Client: The target is an ATP-binding protein from Clostridium, possibly just one domain of it: MYNLFLTAPSGTGKSTIIEKVLCNLNVSIGGFQVKRYLNKKGKMCFNMISVVDEKGNNLIGECINNKNITPNLYAFENKGVEILNTSLKNSDLIILDEIGFLEEKAENFKHSIRRVLNSNKVVLGVLKEFDSPFLNEIRSRKDISILKVTLNNRDYITNHILNILSNWNIPMKFYENEMIP

The starting design is a 70-residue minibinder: MTKVKKTALKVAAKKAKGKPTPSQADGALVLANVVERKYKGVKLTEAEQTKILERLFKKNPQFMKDFKKQ

Here is the predicted structure of the unmutated complex.
């Protein structure tokens, strides 16, 4: 099982690290990324975007106030499950950015995450630093590797992730189509 | 550690003009994996490995960079 997760405090630049890693990979990429935006009422919203279809919208959560977020379980259970099933079928590497707490009651989505982690696909993901039953379940698995990203290591960690992925037989992009013996 | 990986670290040290940083060492090992995959089942001398790796480092400088906070 080839499951690699980053953890970090908010604002550490995890998405930038993932983008730098992905720029160096020569494989089919699947999975999702969660993006934040402010709606017309000024509320923070969370959109789960498929990495292969970035124009799609899948609102998975909306802030009610500064402390409470309403999850959209239908979004997890329908489009979310579809993204993961498609990724299992079509992709060599699956991005799970970010597994958080909004999906806690989304039983089919959580089952699909477990199927991805149990598969032979390579996973690069982010685990939210939060105490929830599902997040604790994932952190307790024996088949995952977790790298903590800090302000001290974030400038070095991109090549470290690439080395791990290359050892897992993920091909790298490089400039030079021929290698001479 | 494989012979290609040892050679890659030697090339990285030469390029760094000293001890490579952890990021530079990881980058060297990525390029070593590229060589091992391409030449699987081919016996390369250390001199051949060095020549291939030096060319890859020159053409792919991103693997020798320290990724600083942007």
């Amino acid at each position: 099982m080839y499951n690699l997760f980053l953890t970090a405090p908010s604002g550490t630049g995890k998405s930038t690290i993932i983008e730098k890693v992905l720029c160096n990979l020569n494989v089919s990429i699947g999975g999702f990324q969660v993006k934040r935006y402010l709606n017309k009422k000024g509320k923070m919203c969370f959109n789960m975007i498929s990495v292969v279809d970035e124009k799609g919208n899948n609102l998975i959560g909306e802030c009610i106030n500064n402390k409470n977020i309403t999850p959209n379980l239908y979004a997890f259970e329908n489009k979310g499950v579809e993204i993961l099933n498609t990724s299992l079928k079509n992709s060599d590497l699956i991005i799970l950015d970010e597994i958080g707490f909004l999906e806690e009651k989304a039983e089919n989505f959580k089952h699909s995450i477990r199927r991805v982690l149990n598969s032979n696909k390579v996973v690069l993901g982010v685990l939210k630093e939060f105490d929830s039953p599902f997040l604790n379940e994932i952190r307790s698995r024996k088949d995952i590797s977790i790298l903590k990203v800090t302000l001290n290591n974030r400038d070095y960690i991109t090549n470290h992730i690439l080395n791990i992925l290359s050892n897992w037989n993920i091909p790298m992009k490089f400039y030079e189509n021929e290698m001479i013996p | 550690m494989t012979k290609v990986k040892k050679t890659a670290l030697k090339v990285a040290a030469k390029k760094a003009k000293g001890k490579p940083t952890p990021s530079q060492a990881d980058g060297a090992l990525v390029l070593a994996n590229v060589v091992e995959r391409k030449y699987k089942g081919v016996k390369l001398t250390e001199a051949e490995q060095t020549k291939i790796l030096e060319r890859l480092f020159k053409k792919n400088p991103q693997f020798m960079k320290d990724f600083k906070k942007q």

Where do they meet?

Consultant: The binder's second helix lies along a target helix bearing N159, H160, L162, N163, S166 and N167. Its third helix and the following loop reach target loops around D155 and F174. All structures and effects here come from computer prediction, not measurement.

Client: What is the predicted binding consequence of F57M?

Consultant: Enhanced binding, so the edit is carried forward. Neither phenylalanine nor methionine at this position in the binder's third helix makes steady contact with the target. Binder F63 does gain packing against target L162, so the flexible methionine may help indirectly, by letting the nearby loop settle.

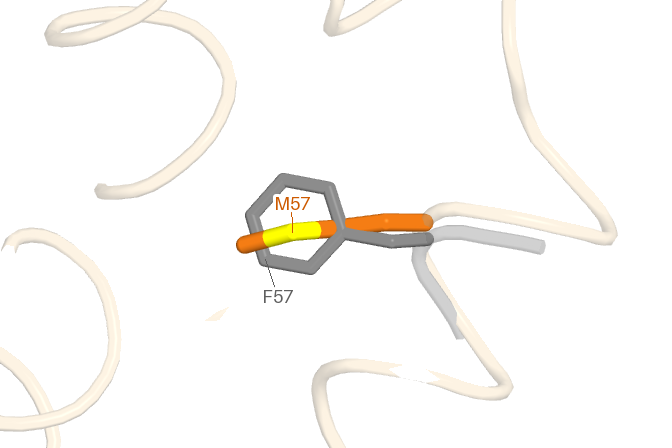
F57M, with the old side chain gray and the new one orange; target residues, blue in close-ups, are too distant to be drawn here. In every panel, a dashed line is a polar contact in that particular model; some don't hold up in repeat predictions, and the text doesn't count them.

Client: Would D26F strengthen the grip of the best design so far?

Consultant: Yes, the predicted grip strengthens, and the edit stays. In the binder's second helix, aspartate packs against target N159, H160 and N163 and hydrogen-bonds to the last two. Phenylalanine gives up those bonds but keeps the packing and extends it to target Y156. Binder L56 also picks up contact with target F174. Covering this patch with a ring seems worth more than the polar bonds.

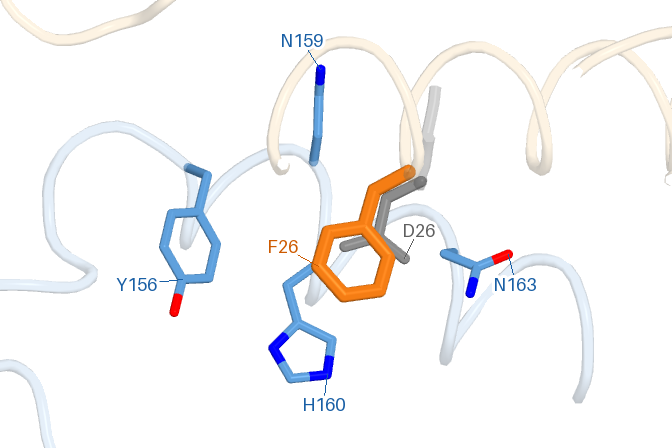
D26F beside target Y156, N159, H160 and N163.

Client: Is K38E expected to enhance or reduce affinity?

Consultant: It is expected to reduce it, so lysine stays. This second-helix residue forms a salt bridge with target E176, whereas glutamate only rests against target M179. Other contacts shift, with binder L56 leaving target F174 and binder N60 no longer packing on target Y175. Replacing an attractive charge with a repelling one is the likely cause.

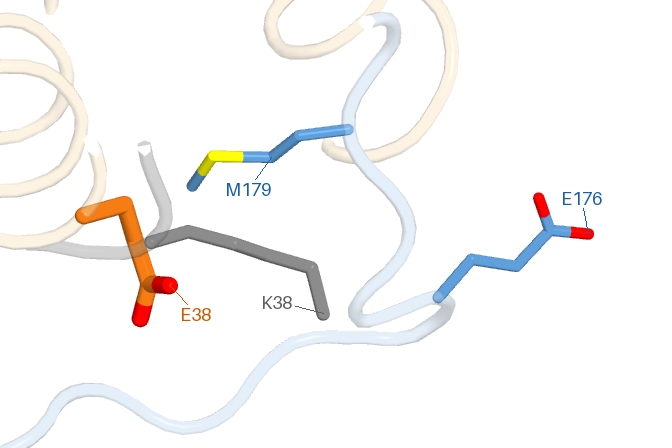
K38E with target E176 and M179.

Client: Does the F26W mutant bind more tightly or more loosely than the best design so far?

Consultant: Far more loosely, by prediction, so it is dropped. Tryptophan touches the same target residues as phenylalanine: Y156, N159, H160 and N163. The contacts don't explain the loss, though the larger double ring may fit the patch poorly.

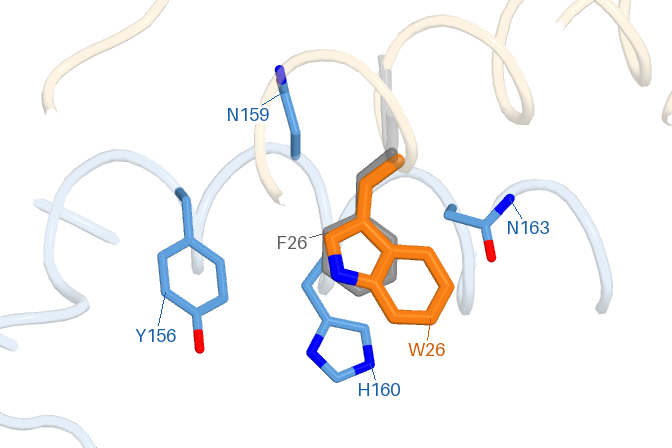
F26W against target Y156, N159, H160 and N163.

Client: Summarise what L56G does to binding.

Consultant: Predicted binding is reduced, and leucine is retained. From the binder's third helix it packs against target F174, which glycine scarcely reaches. Binder L31 moves into contact with that ring, apparently without making up the difference. Glycine also tends to destabilise helices, which could add to the cost.

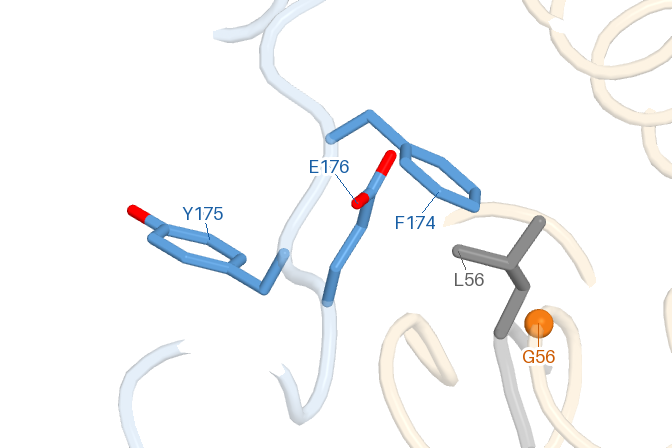
L56G near target F174, Y175 and E176.

Client: Would F63L strengthen the binder's hold?

Consultant: No, the modelled hold is much weaker, and the edit is discarded. F63, in the loop after the binder's third helix, packs against target N24 and L162. Leucine keeps the backbone hydrogen bond to target N159 but loses both side-chain contacts, probably for lack of reach. The binder also loses its K38 salt bridge and the packing of N60 on target Y175.

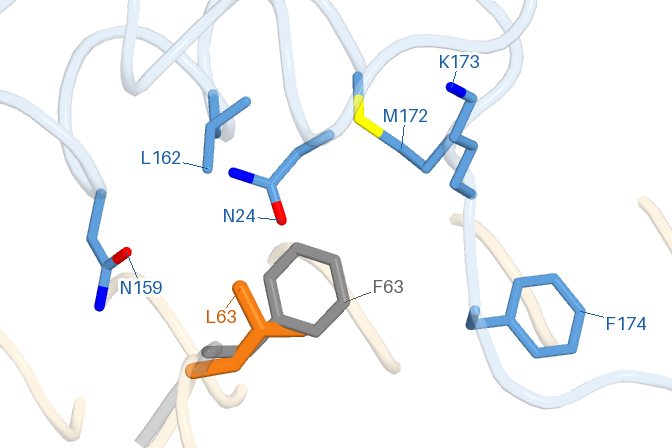
F63L among target N24, N159, L162 and F174.

Client: Should we expect F67D to raise or lower affinity?

Consultant: It is expected to raise it, so it joins F57M and D26F. Near the binder's end, phenylalanine lies against target T158 and N159. Aspartate instead hydrogen-bonds to the side chain and backbone of target T158, packs on target D155 and makes a backbone-to-backbone bond with it. Binder R37 stops packing on target N169. Position 67 faces the start of a target helix, where exposed backbone NH groups often welcome a carboxylate, which may explain the gain.

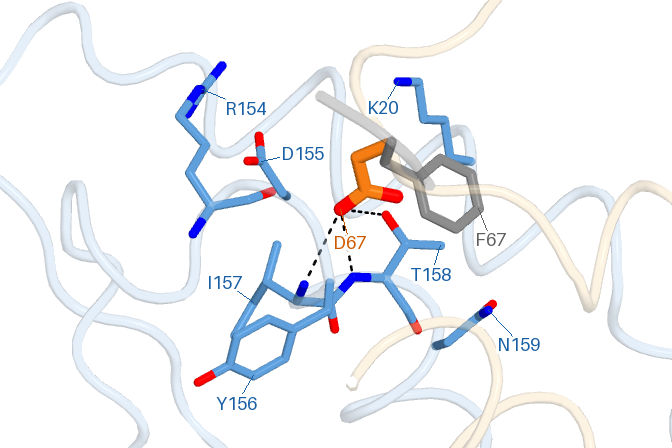
F67D beside target R154, D155, T158 and N159.

Client: Is the F26M mutant tighter or looser than the best design so far?

Consultant: Looser in the prediction, so phenylalanine remains. Methionine still meets target N159, H160 and N163 but loses Y156, which aspartate also misses. That suggests a greasy side chain is not enough here, and that reaching the tyrosine is part of the ring's value.

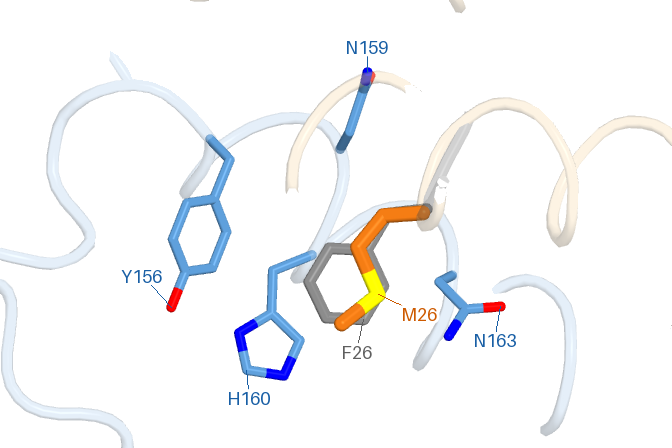
F26M with target Y156, N159, H160 and N163.

Client: How would you sum up the effect of R37L?

Consultant: Predicted binding is greatly reduced, and the mutant is set aside. Arginine, in the binder's second helix, hydrogen-bonds to the backbone of target N169 and rests on target P171. Leucine's side chain cannot make that bond. The mutant has no reliable placement on the target, though, so its contacts cannot be read.

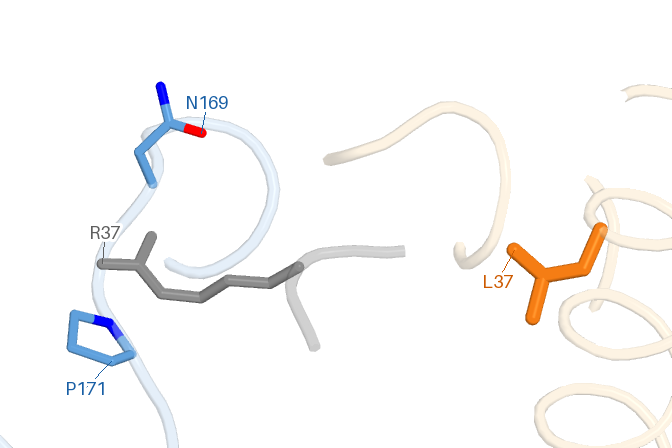
R37L laid onto the earlier design's pose, near target N169 and P171.

Client: Does S23N improve the grip?

Consultant: No, predicted binding stays roughly where it is, and serine is kept. Early in the binder's second helix, both residues pack against target Y156 and hydrogen-bond to target N159 through backbone and side chain. Either small polar residue appears to do the job.

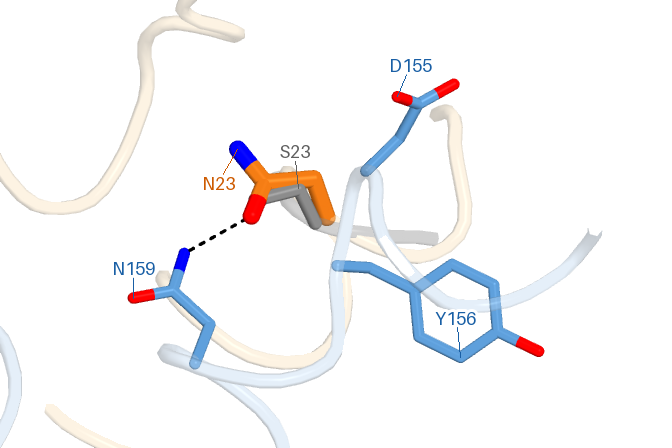
S23N beside target D155, Y156 and N159.

Client: Is K5H expected to help or hurt affinity?

Consultant: It is expected to do neither, and is not adopted. Lysine reaches from the binder's first helix to hydrogen-bond with target N167, while histidine has no lasting contact. That bond seems to contribute little, perhaps because water easily replaces it.

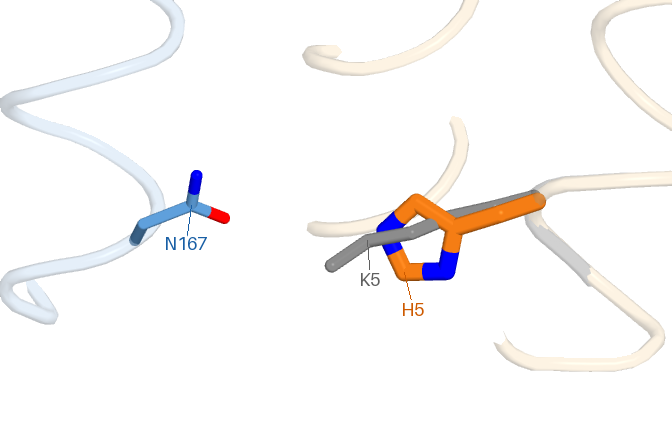
K5H near target N167.

Client: Does F26Y bind more tightly or more loosely than the best design so far?

Consultant: It is predicted to bind about as well, so phenylalanine stays. Tyrosine preserves the packing on target Y156, N159, H160 and N163 and adds a hydrogen bond to H160, to no clear benefit. Taken with aspartate, methionine and tryptophan, this suggests the patch prefers a single six-membered ring.

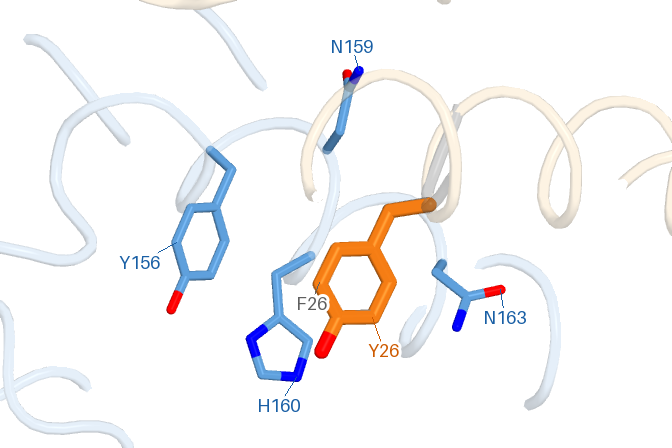
F26Y against target Y156, N159, H160 and N163.

Client: What is the consequence of F63M for binding?

Consultant: Reduced binding is predicted, so it is not kept. Methionine retains the backbone bond to target N159 and the packing on L162, but trades target N24 for F174. Around it, binder V30 and L31 gain contact with F174, L56 loses it, and N60 stops packing on target Y175. Binder D66 also comes near the like-charged target D155. Holding on to L162 may be why methionine costs less than leucine, while only phenylalanine spans both L162 and N24.

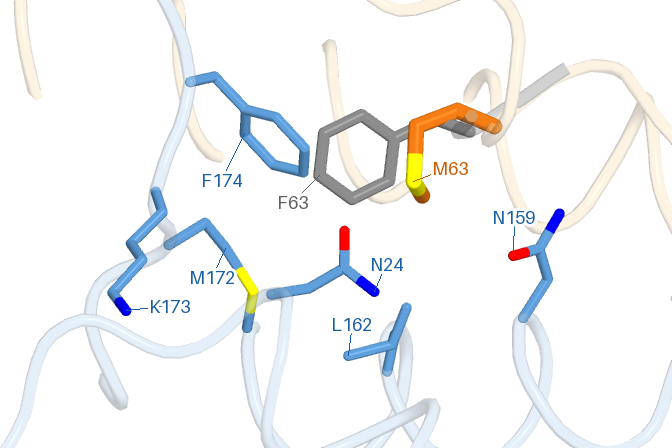
F63M among target N24, N159, L162 and F174.

Client: Would I52L tighten the hold?

Consultant: No, the computed hold is about the same, and isoleucine remains. At this third-helix position on the binder, either residue only grazes target M179, so reshaping the side chain probably has little to act on.

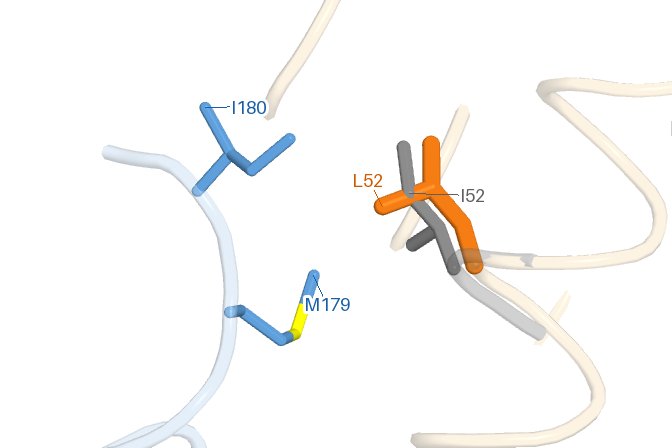
I52L near target M179 and I180.

Client: Is R37Y expected to enhance or reduce affinity?

Consultant: It is expected to reduce it sharply, so arginine stays. As with leucine, the prediction finds no trustworthy arrangement of the complex, leaving the new contacts unknown. Neither replacement stands in for arginine's bond to the target N169 backbone and its packing on P171, which suggests that its long, positively charged, hydrogen-bonding side chain matters.

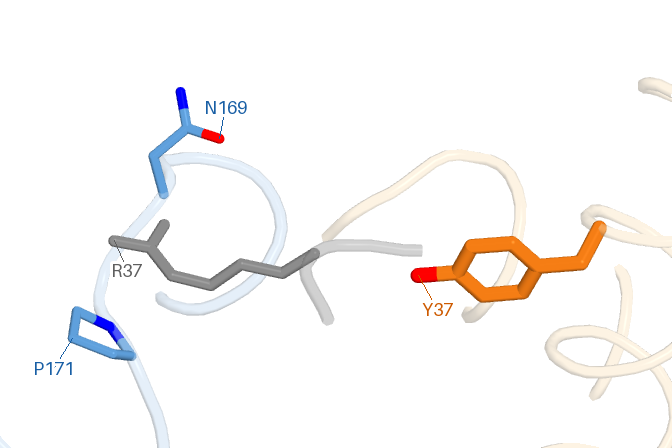
R37Y laid onto the earlier design's pose, near target N169 and P171.

Client: Which design comes out best overall?

Consultant: The one carrying F57M+D26F+F67D, which has a confidently modelled interface and is predicted to bind far better than the start. Its sequence is: MTKVKKTALKVAAKKAKGKPTPSQAFGALVLANVVERKYKGVKLTEAEQTKILERLMKKNPQFMKDDKKQ

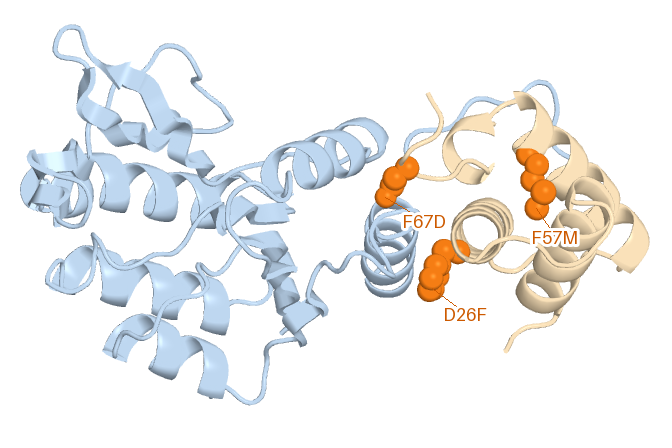
The final complex, with the target pale blue, the binder pale orange and the side chains that differ from the start as orange spheres.

Client: So what does this target want from a binder?

Consultant: Along the target helix, the predictions favor phenylalanine or tyrosine at binder position 26, covering target Y156, N159, H160 and N163. They also favor phenylalanine at 63, spanning target N24 and L162, and aspartate at 67, bonding to target T158.

On the adjoining target loop, they favor binder R37 against N169 and P171, a positive K38 opposite E176, and the hydrophobic bulk of L56 on F174. Methionine is preferred to phenylalanine at binder 57, apparently for indirect reasons. Binder positions 5, 23 and 52 tolerate the one substitution tried at each.

The predictions argue against tryptophan, methionine or aspartate at 26, leucine or methionine at 63, leucine or tyrosine at 37, a negative charge at 38, and glycine at 56.